An aspartate on a strand of the target, a YukD-family type VII secretion protein from Ligilactobacillus, is the landmark of this site: the starting nanobody hydrogen-bonds to it from both its framework and its CDR3 loop.

Target: MDEQLIRIGLKYAGTVYDLQVSKKTTLKLLAEQLGPALAVVNVNLPAKFELHLLNKALTLDENVPLQAYPLGNGDQFEVSVRKENDDDK

Starting nanobody: EVQLLESGGGEVQPGGSLRLSCAASGFTIGDSWMSWYRQAPGKQREWVSYIDDDGNTDYAESVKGRFTISRDNAKNTLYLQMSSLRAEDTAVYYCAKTDIAGIVGDITVFSHVWGQGTLVTVKP

All structures and binding effects here are computed, not measured. Numbering is sequential along each chain. Each step mutates the baseline, the best binder so far, and mutations carry forward only when favored.

What happens with I107S and V109N, when the binder's Ile107 rests on the target's Leu19, Val21, Leu30, Gln33, Leu34 and Ala37, and its Val109 on Leu19, Ala37 and Val41?

Prediction: The calculation strongly disfavors the pair and finds no reliable pose. These polar side chains probably cannot replace the cover the two CDR3 residues give a largely hydrophobic patch.

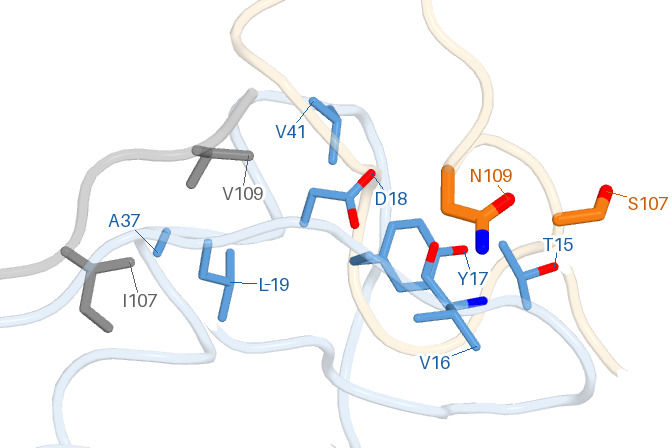
I107S and V109N overlaid on the earlier pose near Leu19, Ala37 and Val41, with old side chains gray, new ones orange and target residues blue. In every panel, a dashed line is a polar contact in that particular model; the text goes by what most predictions agree on, which may be fewer bonds.

How do Y50I, D58N and T108D fare? Tyr50 grazes target Arg7, Asp58 hydrogen-bonds to target Asn73, and Thr108 pairs backbones with target Gln20.

Prediction: The calculation is about neutral. Asp108 keeps the pairing and adds a hydrogen bond to Gln20, perhaps offsetting the one Asn58 loses.

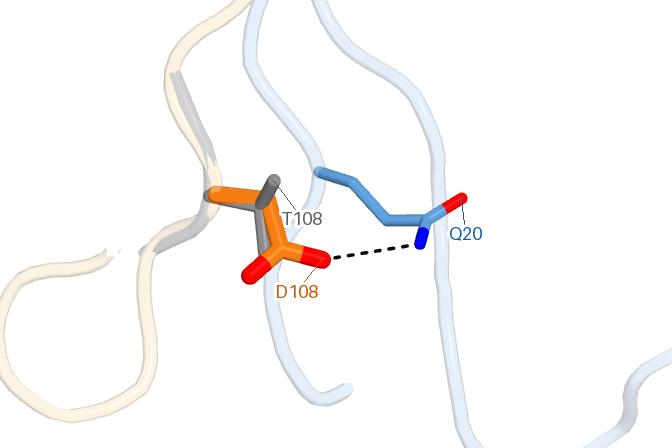
T108D beside target Gln20.

What about V104I and V109F, which enlarge the valines lying on target Pro36 and Ala37 and on Leu19, Ala37 and Val41, respectively?

Prediction: This step is disfavored. Ile104 trades Pro36 for target Val40, Phe109 trades Val41 for target Leu38, and binder Ile107 leaves Ala37. The added bulk may unseat the loop.

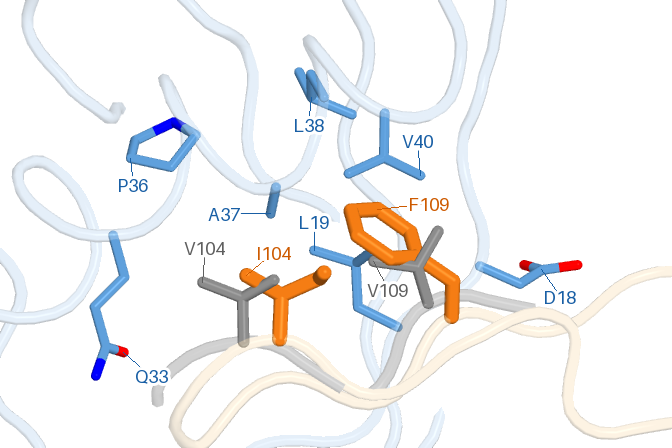
V109F and V104I near target Leu19, Ala37, Leu38 and Val40.

Do D58T and Y59L matter, given that Asp58 hydrogen-bonds to target Asn73 and Tyr59 skims it?

Prediction: They are neither favored nor disfavored. Thr58 loses the bond and Leu59 makes no lasting contact, so this CDR2 link seems dispensable.

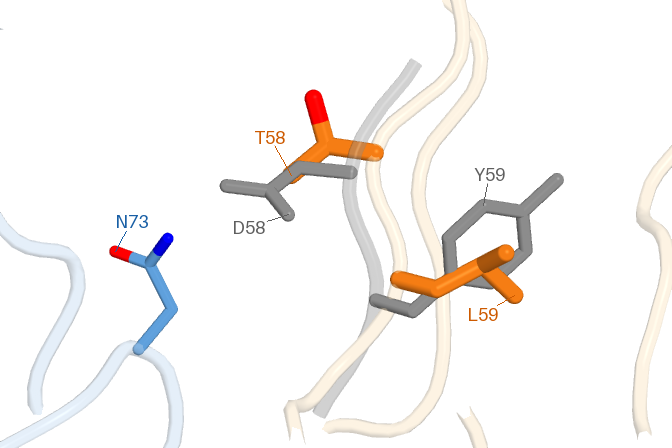
D58T and Y59L beside target Asn73.

What follows from V104Y, D106K and F110I? Val104 touches target Pro36 and Ala37, Asp106 touches target Ser22, and Phe110 covers target Arg7, Asp18, Leu19 and Gln20 while pairing backbones with Asp18.

Prediction: The calculation disfavors them. Tyr104 adds target Gln33, but Lys106 makes only glancing contact and Ile110 retains just Asp18. Thinner packing along the strand is a plausible cause.

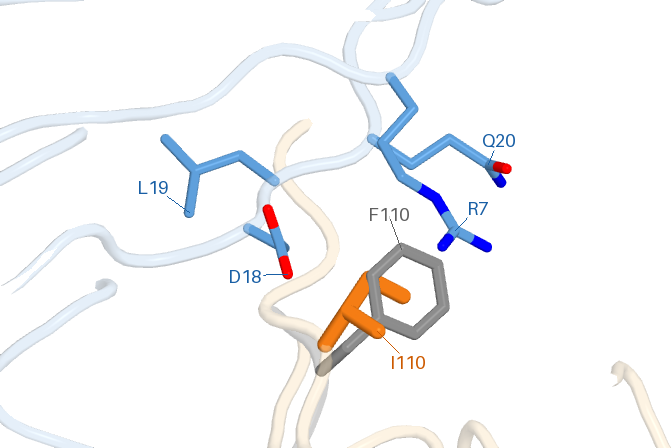
F110I with target Arg7, Asp18, Leu19 and Gln20.

How about I29V and T98D, where Ile29 lies off the interface and Thr98 only brushes target Arg7?

Prediction: The pair is favored and joins the baseline. Asp98 in CDR3 forms a salt bridge with Arg7. Since Val29 stays out of contact, the charge pairing is the likelier reason.

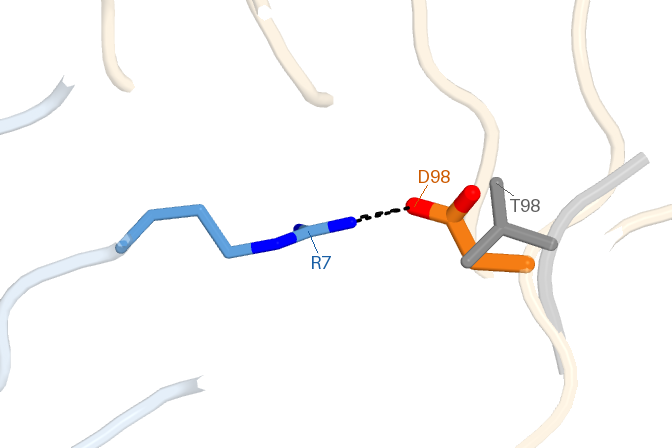
T98D beside target Arg7.

What do D98W, D106Q and F110N do? Asp98 holds that salt bridge, the Asp106 backbone now bonds to target Gln33, and Phe110 spans target Arg7 and Asp18 through Gln20.

Prediction: They are heavily disfavored, and no dependable pose emerges. Removing both the countercharge and the hydrophobic cover from Arg7 could explain it.

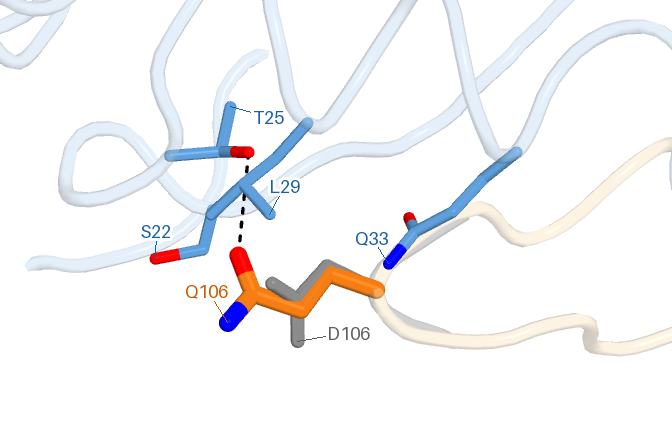
D106Q near target Ser22, Thr25, Leu29 and Gln33.

How does the binder respond to S35R, V104N and I107V? Ser35 grazes target Arg7, Val104 sits on target Pro36 and Ala37, and Ile107 fills the patch between strand and helix.

Prediction: The result is disfavored. Arg35 puts positive charge beside Arg7, which loses its bond to binder Tyr37. The shorter Val107 gives up target Leu19, Leu30 and Leu34. Either change might outweigh Asn104's new bond to the target's Gln33 backbone.

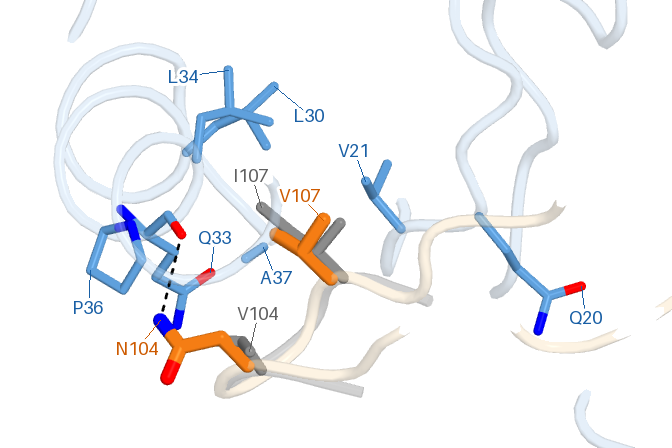
I107V and V104N near target Val21, Leu30, Gln33, Leu34 and Ala37.

And D58T, A101W and F110Y? Asp58 bonds to target Asn73, Ala101 skims target Val40 and Val41, and Phe110 covers Arg7 and Asp18 through Gln20.

Prediction: The calculation disfavors this set. Trp101 lies against both valines and bonds to the Val40 backbone, but Tyr110 loses Gln20, Thr58 loses its bond, and binder Asp106 no longer bonds to target Gln33. The larger residues may shift CDR3.

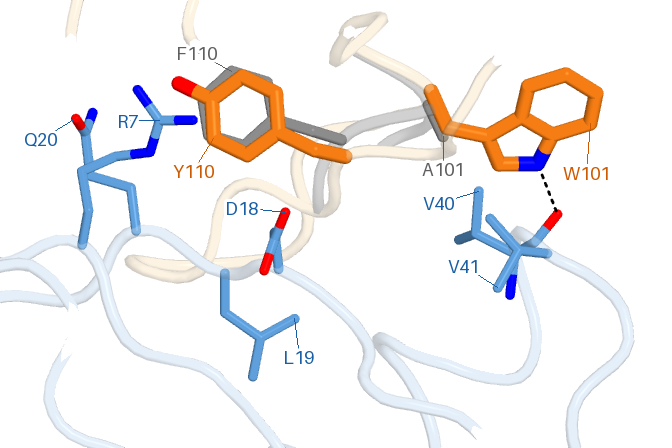
F110Y and A101W with target Arg7, Asp18, Val40 and Val41.

What comes of W33D, F110L and S111I? Trp33 brushes target Arg7 and Gln20, Phe110 covers those along with Asp18 and Leu19, and Ser111 has no regular partner.

Prediction: Favored by the calculation, all three carry forward. Leu110 keeps Arg7, Asp18 and the backbone pairing, while Asp33 and Ile111 make no lasting contact. Binder Ser35 gains a bond to Arg7, and the binder's Arg45 backbone one to target Gln76. The nanobody may settle more snugly, though no single mutation can be credited.

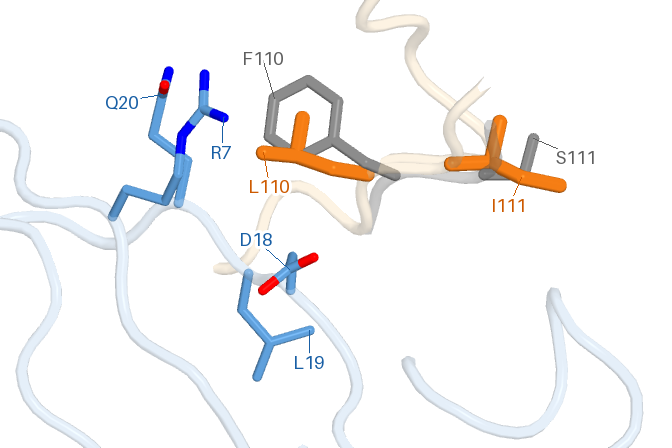
F110L and S111I near target Arg7 and Asp18.

Where do G102A, D106E and L110I lead? Gly102 grazes target Val40, the Asp106 backbone bonds to target Gln33, and Leu110 rests on Arg7 and Asp18.

Prediction: They are disfavored, although Ala102 meets Val40 and Glu106 reaches target Leu29. Ile110 again misses Arg7, and binder Trp47 also leaves it, suggesting that a side chain branched next to the backbone fits poorly at 110.

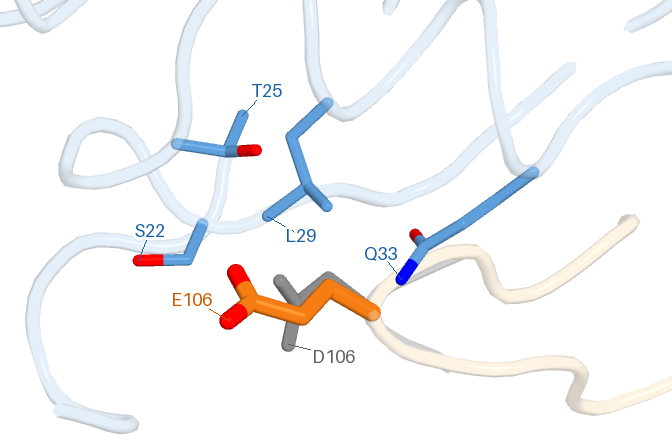
D106E near target Leu29 and Gln33.

What of D52K, L110F and I111T, with Asp52 and Ile111 out of contact and Leu110 on target Arg7 and Asp18?

Prediction: The calculation disfavors the trio. Lys52 only brushes target Gln20. Phe110 regains Leu19 and Gln20, yet binder Ser35 loses its bond to Arg7, hinting that the ring disturbs the fit there.

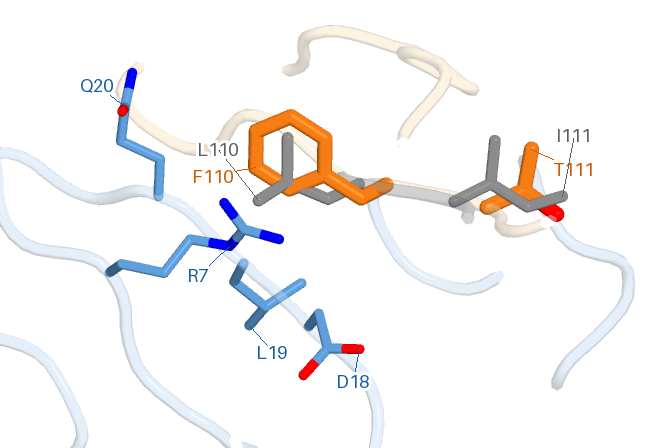
L110F and I111T with target Arg7, Asp18, Leu19 and Gln20.

How do the aromatics A101W and V104F compare with Ala101, which skims target Val40 and Val41, and Val104, which touches Pro36 and Ala37?

Prediction: They come out disfavored. Trp101 meets target Tyr17 and Val41, and Phe104 adds target Gln33. These gained contacts do not explain the decline.

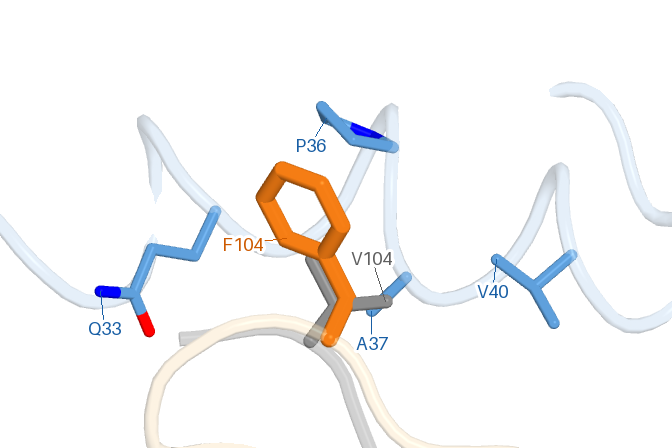
V104F beside target Gln33, Pro36 and Ala37.

What is the effect of D106G and H112N, when the Asp106 backbone bonds to target Gln33 and His112 both bonds to and leans on target Asp18?

Prediction: The step is sharply disfavored. Both bonds vanish, and the new residues hardly reach the target. Glycine may loosen the loop, and asparagine may be too short for Asp18.

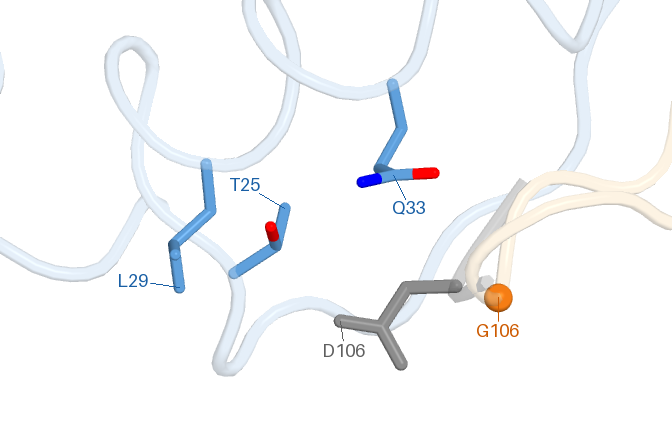
D106G near target Thr25, Leu29 and Gln33.

What about G105A and L110F, where Gly105 grazes target Gln33 and Leu110 touches Arg7 and Asp18?

Prediction: The calculation disfavors them. Ala105 presses on Gln33 and Phe110 spreads along the strand, but binder Ser35 and Trp47 lose their hold on Arg7, and Asp106 its bond to Gln33. The repeated loss at Ser35 suggests that leucine suits 110 better.

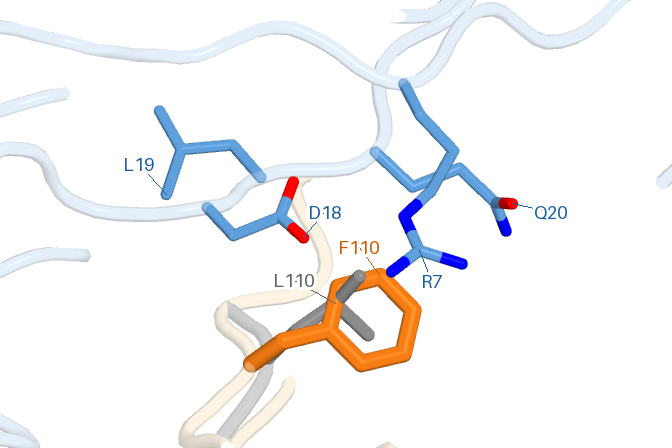
L110F over target Arg7, Asp18, Leu19 and Gln20.

How do D52K and V109T turn out, with Asp52 out of contact and Val109 on target Leu19, Ala37 and Val41?

Prediction: This pair is favored and becomes part of the baseline. Lys52 hydrogen-bonds to target Gln20. Thr109, shaped like valine, keeps Leu19 and Val41 and bonds to the Ala37 backbone. Binder Gln44, Tyr50 and Asp106 gain bonds to target Gly14, Asn73 and Thr25, respectively, so the benefit may be widely shared.

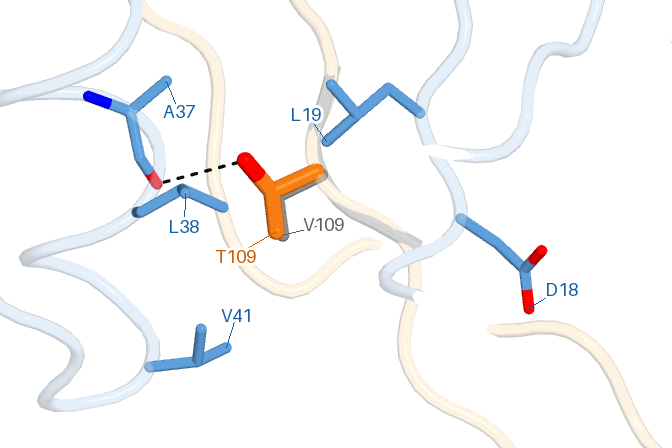
V109T among target Leu19, Ala37 and Val41.

What results from N56I, I103V and T109V? Asn56 and Ile103 lack regular partners, while Thr109 touches target Leu19 and Val41 and bonds to Ala37.

Prediction: The calculation has no clear preference. Ile56 and Val103 stay out of contact, and the new bonds to target Gly14, Asn73 and Thr25 disappear. Val109 swaps the Ala37 bond for packing, which may serve about as well.

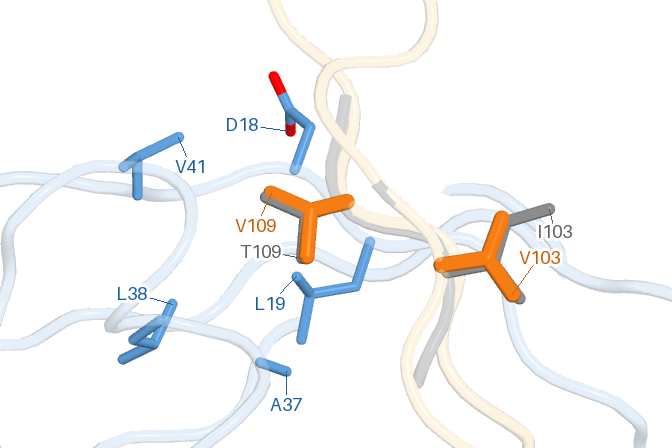
T109V and I103V with target Leu19, Ala37 and Val41.

How do S35G, Y50P and A101P fare? Ser35 hydrogen-bonds to target Arg7 and Tyr50 to target Asn73, while Ala101 skims target Val40 and Val41.

Prediction: They are disfavored by a wide margin, leaving no trustworthy pose. Glycine lacks the hydroxyl that serine offers Arg7, and the two prolines, which restrict the backbone, may distort CDR2 and CDR3. Their separate effects cannot be told apart.

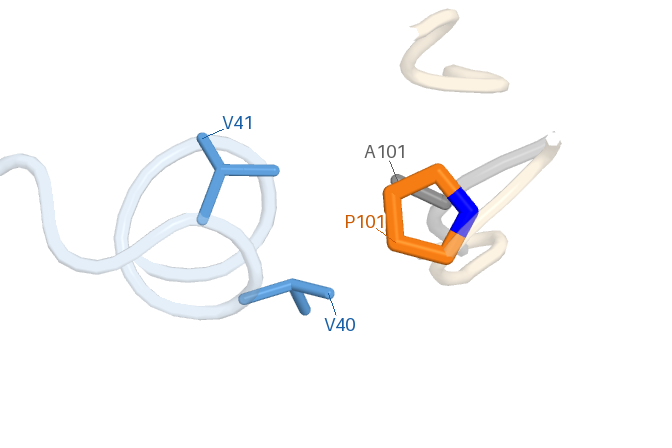
A101P near target Val40 and Val41.

What happens with T57I, I103V and T109V? Thr57 in CDR2 and Ile103 in CDR3 make no lasting contact, while Thr109 touches target Leu19 and Val41 and bonds to Ala37.

Prediction: The combination is favored and kept. Val109 again rests on target Leu19, Ala37 and Val41, and the bonds to Gly14 and Thr25 are lost. The contrast with the N56I step, which shares the other two mutations, points to Ile57 or the retained Asn56. Neither steadily touches the target, so the contacts leave the gain unexplained.

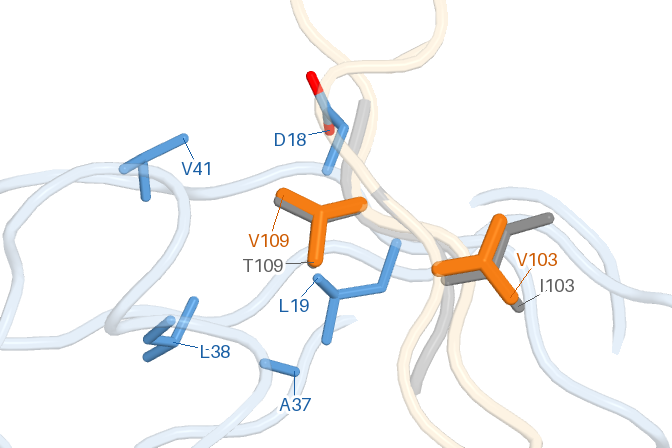
T109V and I103V near target Leu19, Ala37 and Val41.

The best design overall carries I29V, W33D, D52K, T57I, T98D, I103V, F110L and S111I. The calculation strongly favors it over the starting nanobody and predicts its interface with confidence.

Final nanobody: EVQLLESGGGEVQPGGSLRLSCAASGFTVGDSDMSWYRQAPGKQREWVSYIKDDGNIDYAESVKGRFTISRDNAKNTLYLQMSSLRAEDTAVYYCAKDDIAGVVGDITVLIHVWGQGTLVTVKP

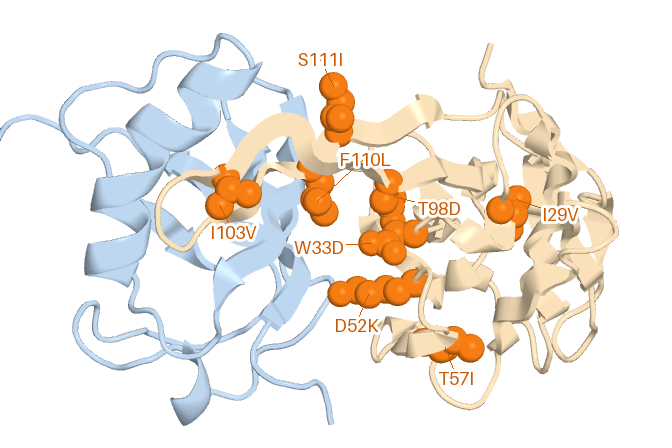
The whole final complex, with the target pale blue, the binder pale orange and the side chains that differ from the start as orange spheres.

What does this target want from a binder?

The predictions favor a CDR3 that pairs its backbone, at 108 and 110, with target Gln20 and Asp18, and that lays moderately sized aliphatic side chains between this strand and the neighboring helix. Binder Ile107 fills the patch around target Leu19, Val21, Leu30 and Leu34. Valine or threonine at 109 covers Leu19 and Val41, and valine at 104 rests on Pro36 and Ala37.

They also favor partners for the target's two central charges. Arg7 takes a salt bridge from binder Asp98, hydrogen bonds from Ser35 and Tyr37, and packing from Trp47. Asp18 takes hydrogen bonds from binder Tyr37 and His112. Leucine at 110 lies against both charged residues and appears preferable to phenylalanine or isoleucine. At the edges, the favored design has Lys52 bonding to target Gln20 and the Asp106 backbone to target Gln33.

Because mutations come in groups, what to avoid is an inference. The calculation disfavors sets that shrink Ile107, put asparagine at 109 or 110, place a positive charge beside target Arg7, replace Asp106 or His112, or put prolines at 50 and 101. Sets that add bulk at 101, 104 or 109 are disfavored too, even when the larger side chains reach new parts of the target.